Target, bacterial large ribosomal subunit protein uL18: MMKKISKDPKKRRKKRVSGNIFGTKEKPRISPFLSNRFTYIQIIDDVQRKTLTSYSSLKLARSNKHSKGKKVDEAKIVGLELAKQARKLGVTKAIFDRGLYAYKGRVRALAEGLREGGLKI

Starting nanobody: EVQLVESGGGLVQAGGSLRLSCAASGFLFEYSNMGWYRQAPGKQRVVVASIDYAGTTKYPDSVKGRFTISRDNAKNTVYLQMNSLKPEDTAVYYCAKLKYRFEGATHWGQGTQVTVSS

Folding the sequences together gives this model.
């Protein structure tokens, strides 16, 4: 059964702050992860337990698309690039799962980049 | 500081062509959505072409097939190729930086006059 891992240990489900957030192929879940240096983001289909695509400020830095600037500016670009990748996969809408992060700083910049790149969240 | 500088306007006979250029600076052009707008005397400023940061374009029916927007990220420049020009295309043409893919202009250039004579 791929829709929900109800028999898995409770610890696996506790990784998500909101237990009601559940992404599908048509409306997947977007999960950010902020380290001290880098911003990471994934688009996840929870039915198949599969990452559809991902991006990061580390990948941005390794490409010729690197922007020198604040982490907030880089986070917005990461959101734009993920929105572009989402469109290539036919994904037009998603659930933004901010988890335990406050909606500010890099998290807000990520969401703004996703929206400005055309993803409905 | 965001700067947008249009060039290439002028006087052209009906049926002719013009290519407008917009040199952009002060922002990460590669990651920006851009558009061309026009304003005829006594009329509202309206969009005639838009291009998102990924290169996808959108046109209103009034110019579709005649106008082509393009971008050159290496030169930080957006272009408007205008073919089969008509007197009703006479307007001041403005380059714009867009917040969203095809709308939400936030910054404008000074404009360049295009006059199409019959």
């Amino acid at each position: 059964m791929m829709k929900k891992i109800s028999k898995d240990p409770k610890k696996r489900r506790k990784k998500r702050v909101s237990g009601n957030i559940f992404g599908t192929k048509e409306k997947p879940r977007i999960s950010p992860f902020l380290s001290n240096r880098f911003t990471y983001i994934q688009i996840i289909d929870d039915v198949q337990r599969k990452t559809l695509t991902s991006y990061s400020s580390l990948k941005l830095a390794r490409s010729n698309k690197h922007s020198k600037g604040k982490k907030v500016d880089e986070a917005k670009i990461v959101g734009l690039e993920l929105a572009k990748q989402a469109r290539k996969l036919g994904v037009t809408k998603a659930i933004f799962d901010r988890g335990l992060y406050a909606y500010k700083g890099r998290v807000r910049a990520l969401a703004e980049g996703l929206r400005e790149g055309g993803l409905k969240i | 500081e965001v700067q947008l500088v249009e060039s290439g306007g002028g006087l052209v006979q009906a049926g002719g062509s013009l290519r407008l250029s917009c040199a952009a600076s002060g922002f990460l052009f590669e990651y920006s959505n851009m558009g061309w707008y026009r304003q005829a005397p006594g009329k509202q400023r309206v969009v005639v072409a838009s291009i998102d940061y990924a290169g996808t374009t959108k046109y209103p029916d009034s110019v579709k097939g005649r106008f082509t927007i393009s971008r050159d990220n290496a030169k930080n420049t957006v272009y408007l190729q205008m073919n089969s020009l008509k007197p009703e295309d006479t307007a001041v043409y403005y380059c714009a930086k867009l917040k969203y893919r095809f709308e939400g202009a936030t910054h404008w250039g000074q404009g360049t006059q295009v006059t199409v004579s019959s």

The site was largely helical, taking in target I77, L80, E81, K84, R87 and R115 to G117, with K65, H66 and G118 in nearby loops. Residues are numbered sequentially along each chain, not by an antibody scheme, and all substitutions were in the binder. Every complex described here was modeled, and every outcome is a prediction rather than a measurement. Each round was compared with the template, the best design up to that point.

Round 1 made E30R in CDR1, where the glutamate grazed target K65. The substitution was predicted to weaken binding greatly. No reliable complex emerged, possibly because an uncompensated charge reversal was a poor match for this basic target.

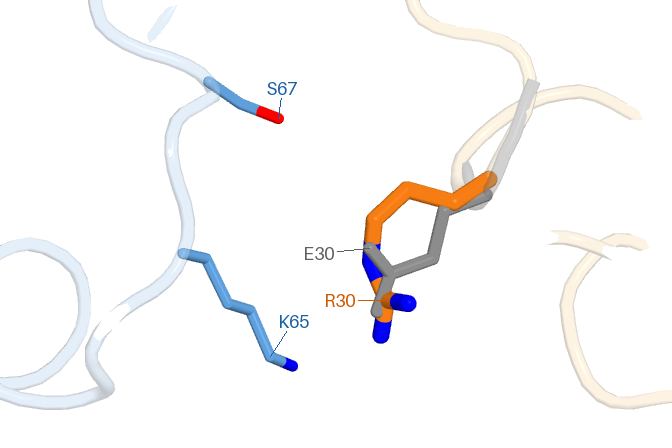
E30R near target K65 and S67, with the old side chain gray, the new one orange and target residues blue. Each close-up shows one of several predicted models, with close polar atoms joined by dashes; the discussion ignores those that don't recur across predictions.

Round 2 tried Y100K/R101Y in CDR3. Y100 rested on target E116, while R101 lay against target R87, G117 and G118, despite sharing the charge of R87. The pair scored below the template. K100 still met target E116, and Y101 shifted to target R115 and E116, hydrogen bonding to their backbone. Binder L28 settled onto target I77 and binder E30 formed a salt bridge with target K65, but binder N33 and K99 lost their hold on E116. Those losses may have outweighed the gains, though neither substitution could be blamed individually.

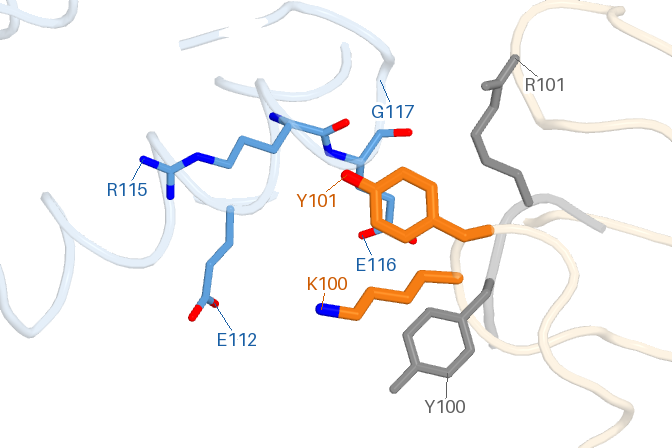
Y100K/R101Y with target E112, R115, E116 and G117, the old binder laid onto the new pose.

Round 3 introduced A54Q in CDR2, at an alanine tucked against target K84. The change was computed to be highly unfavorable. The binder could not be placed with confidence, which suggested too little room there for a longer side chain.

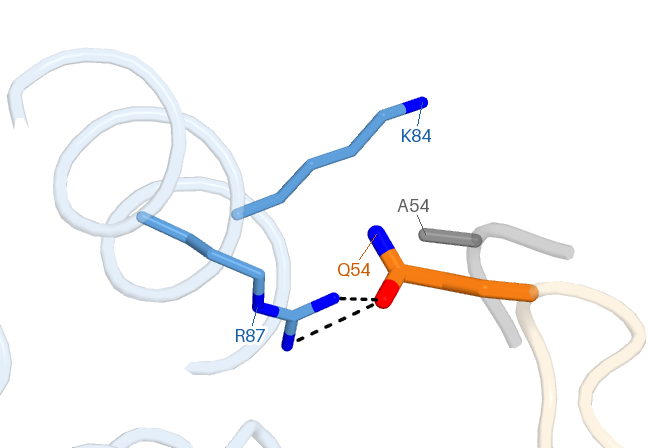
A54Q beside target K84 and R87.

In round 4, R101E reversed the charge of the residue lying on target R87, G117 and G118. This variant was expected to be a much weaker binder. Although an acid might seem a natural partner for R87, no convincing pose resulted. The reach and packing of the arginine may have mattered more than the repulsion.

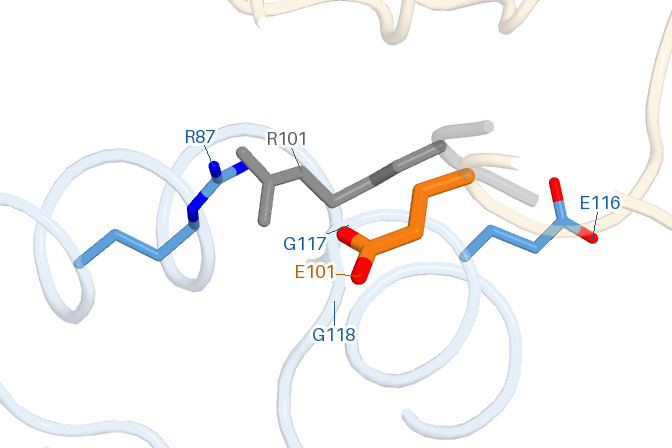
R101E with target R87, E116, G117 and G118.

Round 5 placed L28H in CDR1, where the leucine brushed target I77. It scored far below the template. The binding geometry became uncertain, perhaps because a polar, flat ring was a poor replacement for an aliphatic group beside I77.

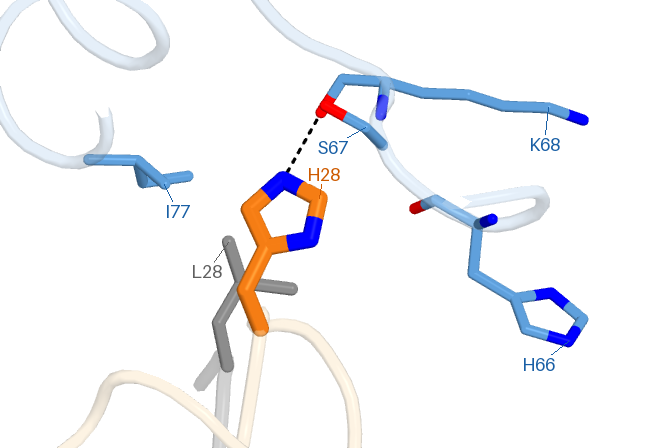
L28H near target H66, S67, K68 and I77.

Round 6 made K99Y, replacing a CDR3 lysine that leaned on target E116. The substitution was expected to reduce affinity sharply. No dependable complex was found, and a flexible, positive side chain plausibly suited the acidic neighbor better than a bulky ring.

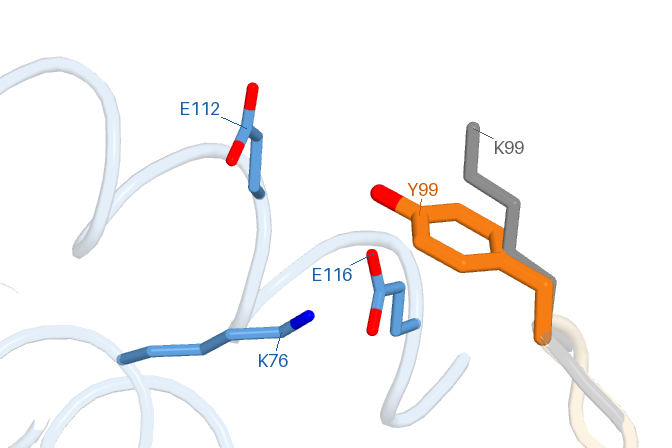
K99Y with target K76, E112 and E116, the variant laid onto the earlier design's pose.

Round 7 combined Y53E/Y100N. In CDR2, Y53 lay across target L80, K84 and G117, with hydrogen bonds to R87 and to the backbone of L80 and K84. Binder Y100 sat on target E116. Together the substitutions were computed to be very unfavorable, and the binder had no well-defined position. Loss of aromatic packing was a likely cause, but the share of each position was unresolved.

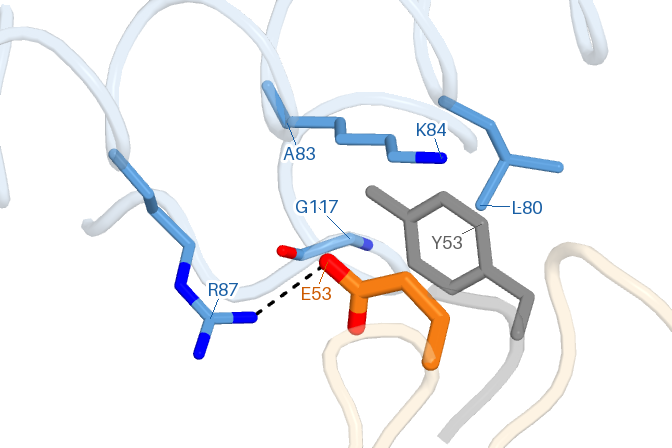
Y53E among target L80, A83, K84, R87 and G117.

Round 8 tested N33V at a CDR1 asparagine that hydrogen bonded to the backbone of target E116. It was predicted to weaken binding severely. The model gave no trustworthy pose, consistent with a need for a polar contact that a valine side chain cannot supply.

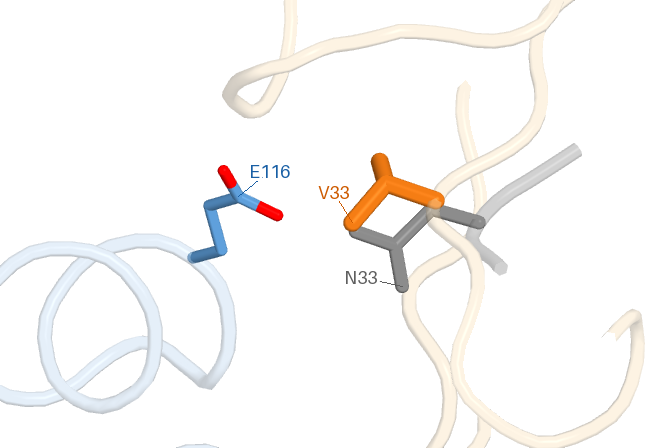
N33V beside target E116.

Round 9 tried L28I at the leucine that lightly touched target I77. The variant scored above the template and took its place. I28 touched I77 just as lightly, so the contacts did not explain the gain. Its different branching may have favored a suitable CDR1 shape.

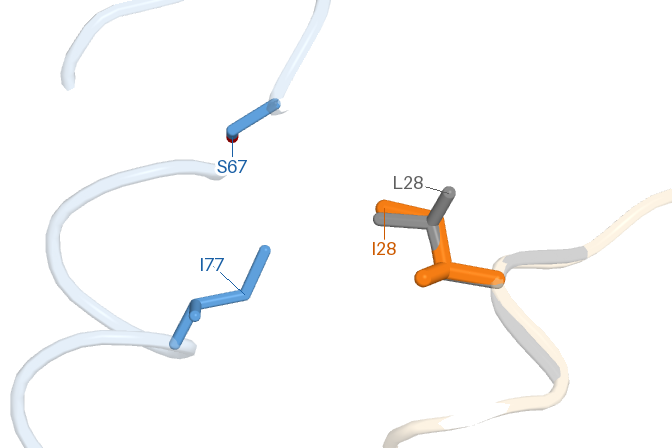
L28I near target S67 and I77.

In round 10, I28F altered that same glancing contact with target I77. The result was expected to be a far weaker binder, and it yielded no reliable pose. With histidine also poorly tolerated, the position appeared to prefer an aliphatic side chain to a ring, even a hydrophobic one.

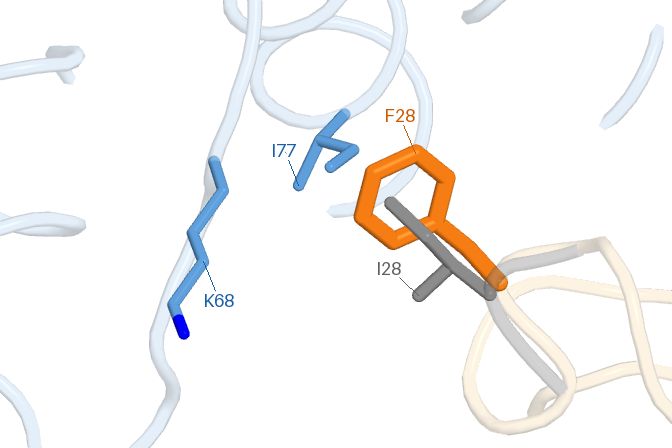
I28F with target K68 and I77, the variant laid onto the earlier design's pose.

Round 11 made Y31T/Y53N. In CDR1, Y31 spanned target K65, I77, L80 and E81 and hydrogen bonded to E81. Binder Y53 covered target L80, K84 and G117, with a hydrogen bond to the L80 backbone. The pair was expected to reduce affinity greatly. No clear binding mode remained, probably because short polar residues could not cover the helix as the rings had, although their separate effects were unknown.

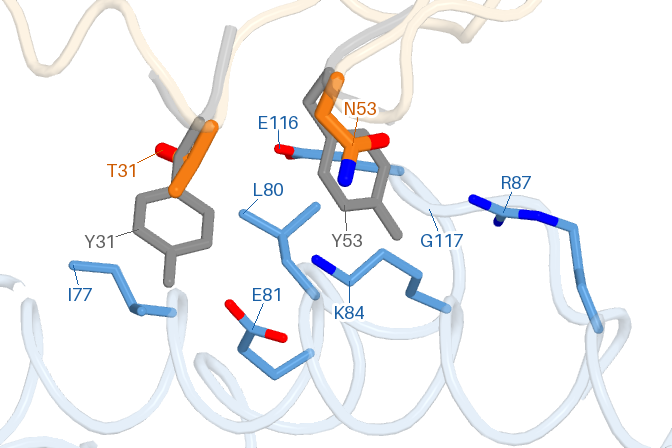
Y31T/Y53N with target I77, L80, E81, K84, R87, E116 and G117, the variant laid onto the earlier design's pose.

Round 12 introduced Y100F, removing the hydroxyl from the ring that rested on target E116. The substitution was computed to be favorable and joined L28I in the template. F100 kept the same contact, implying that the hydroxyl was dispensable. No new interaction accounted for the improvement, though a less polar ring may be easier to bury.

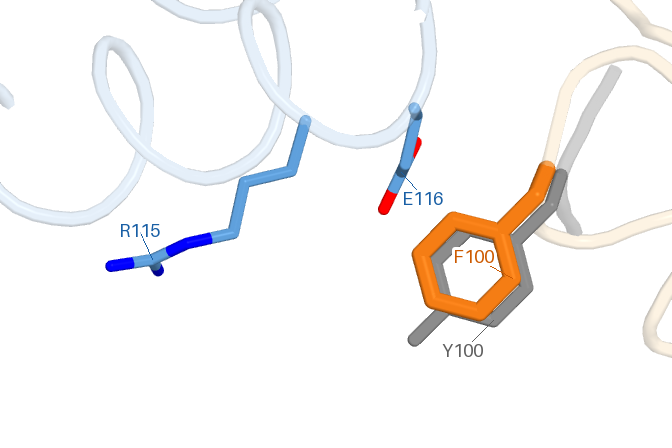
Y100F beside target R115 and E116.

Round 13 applied E30R to this updated template, in which E30 still skimmed target K65. The variant scored far below it. As in round 1, the complex was poorly defined, so I28 and F100 had not made the lone charge reversal tolerable.

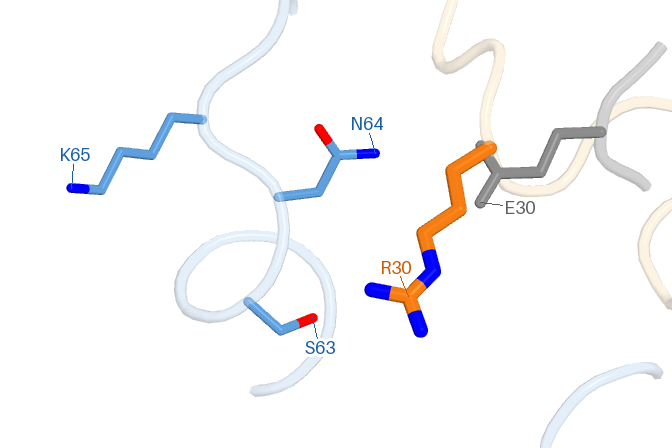
E30R near target S63, N64 and K65.

Round 14 paired D52L/R101T. D52 in CDR2 formed a salt bridge with target R87, and binder R101 pressed against target R87, G117 and G118. The combination was predicted to weaken binding markedly, with no credible pose. Leucine could not replace the salt bridge and threonine lacked the reach of arginine, so either loss, or both, could have been responsible.

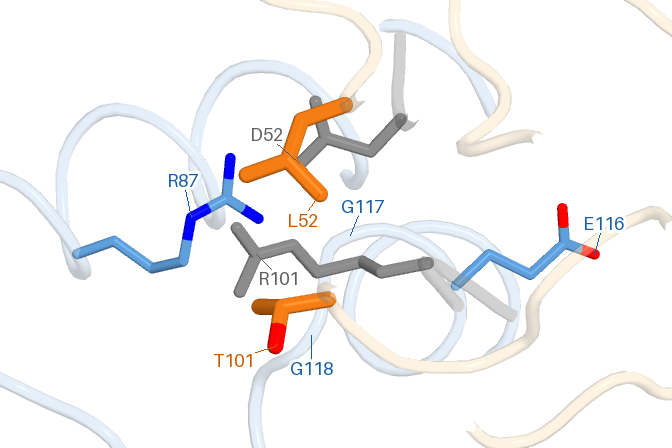
D52L/R101T with target R87, E116, G117 and G118.

Round 15 combined E30R/T56D. E30 made only marginal contact with target K65, and T56 in CDR2 had no consistent partner. The pair was expected to enhance affinity, and both substitutions entered the template. R30 now lay against target K65, while D56 just reached target R87. Since round 13 had tested E30R alone on the same template, T56D made the difference between the two variants. The aspartate may have attracted R87 or offset the added positive charge, but so faint a contact did not fully explain the turnaround. T56D was never tested alone, leaving open whether R30 itself helped.

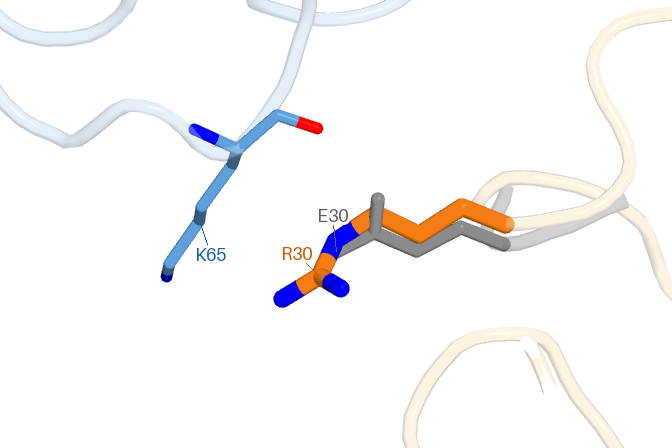
E30R beside target K65.

Round 16 tested Y53R/F100R. Y53 packed and hydrogen bonded along the target surface formed by L80, K84, R87 and G117, while F100 now rested on target R115 and E116. The change was computed to be strongly unfavorable. The model settled on no dependable arrangement, perhaps because ring packing had been traded for positive charge near basic target residues. The two effects could not be separated.

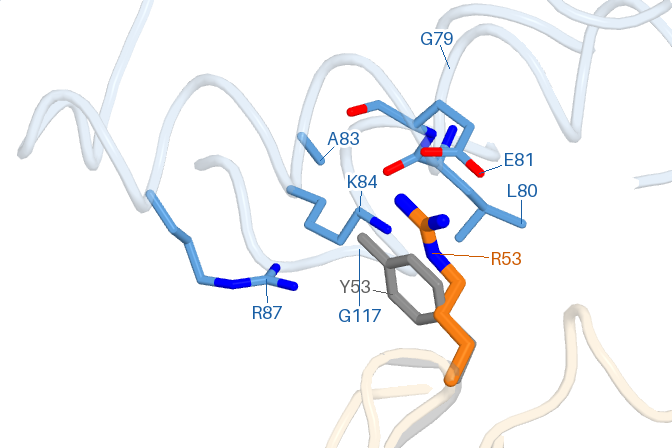
Y53R with target G79, L80, E81, A83, K84, R87 and G117, the variant laid onto the earlier design's pose.

Round 17 made Y31I at the tyrosine that contacted target K65, I77, L80 and E81 and hydrogen bonded to E81. It scored far below the template. I31 retained the hydrophobic contacts with I77 and L80 but lost K65 and E81, hydrogen bond included. Hydrophobicity alone therefore seemed insufficient without the length and polar tip of tyrosine.

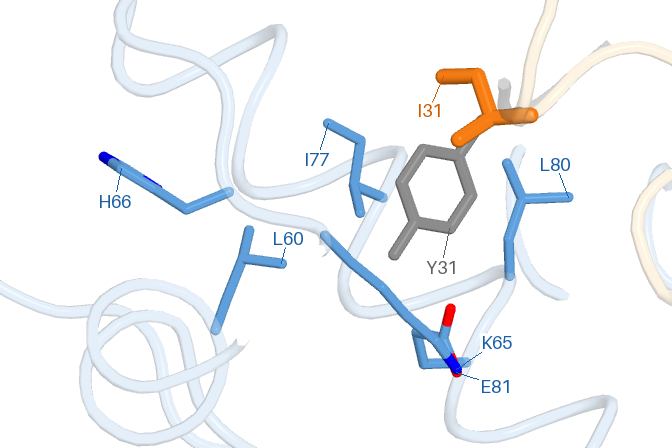
Y31I among target L60, K65, H66, I77, L80 and E81.

The best design overall came from round 15 and carried L28I/E30R/T56D/Y100F. It was expected to be a much stronger binder than the starting nanobody, and its interface was modeled with confidence, with binder I28 now against target H66.

Final nanobody: EVQLVESGGGLVQAGGSLRLSCAASGFIFRYSNMGWYRQAPGKQRVVVASIDYAGDTKYPDSVKGRFTISRDNAKNTVYLQMNSLKPEDTAVYYCAKLKFRFEGATHWGQGTQVTVSS

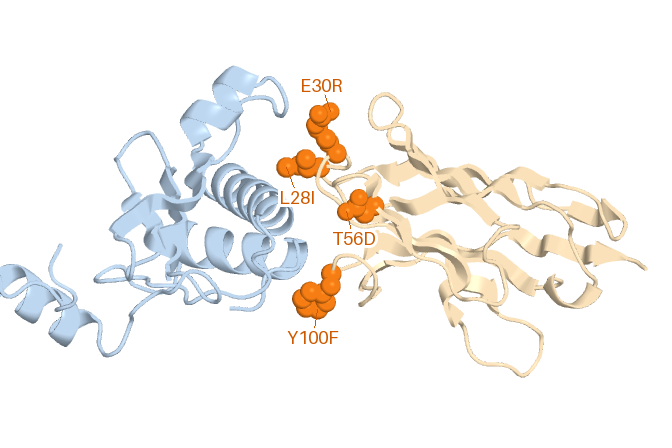
The whole final complex, with the target pale blue, the binder pale orange and side chains that differ from the start as orange spheres.

The predictions favored an interface built on binder Y31 and Y53, whose rings covered the target helix around L80 while also forming hydrogen bonds. Around target E116, they favored a hydrogen-bonding asparagine at binder position 33, lysine at 99 and a ring at 100, preferably phenylalanine. Near target K84 and R87, the preferred binder had a salt-bridging aspartate at 52, a small alanine at 54 and a long arginine at 101, although the evidence for 52 and 53 came only from paired substitutions. At the edge, isoleucine did best at 28, and arginine at 30 was favored only alongside aspartate at 56. The models argued against rings at 28 or 99, extra bulk at 54, valine at 33, an acid at 101, E30R without D56, and giving up the aromatic side chains at 31, 53 and 100.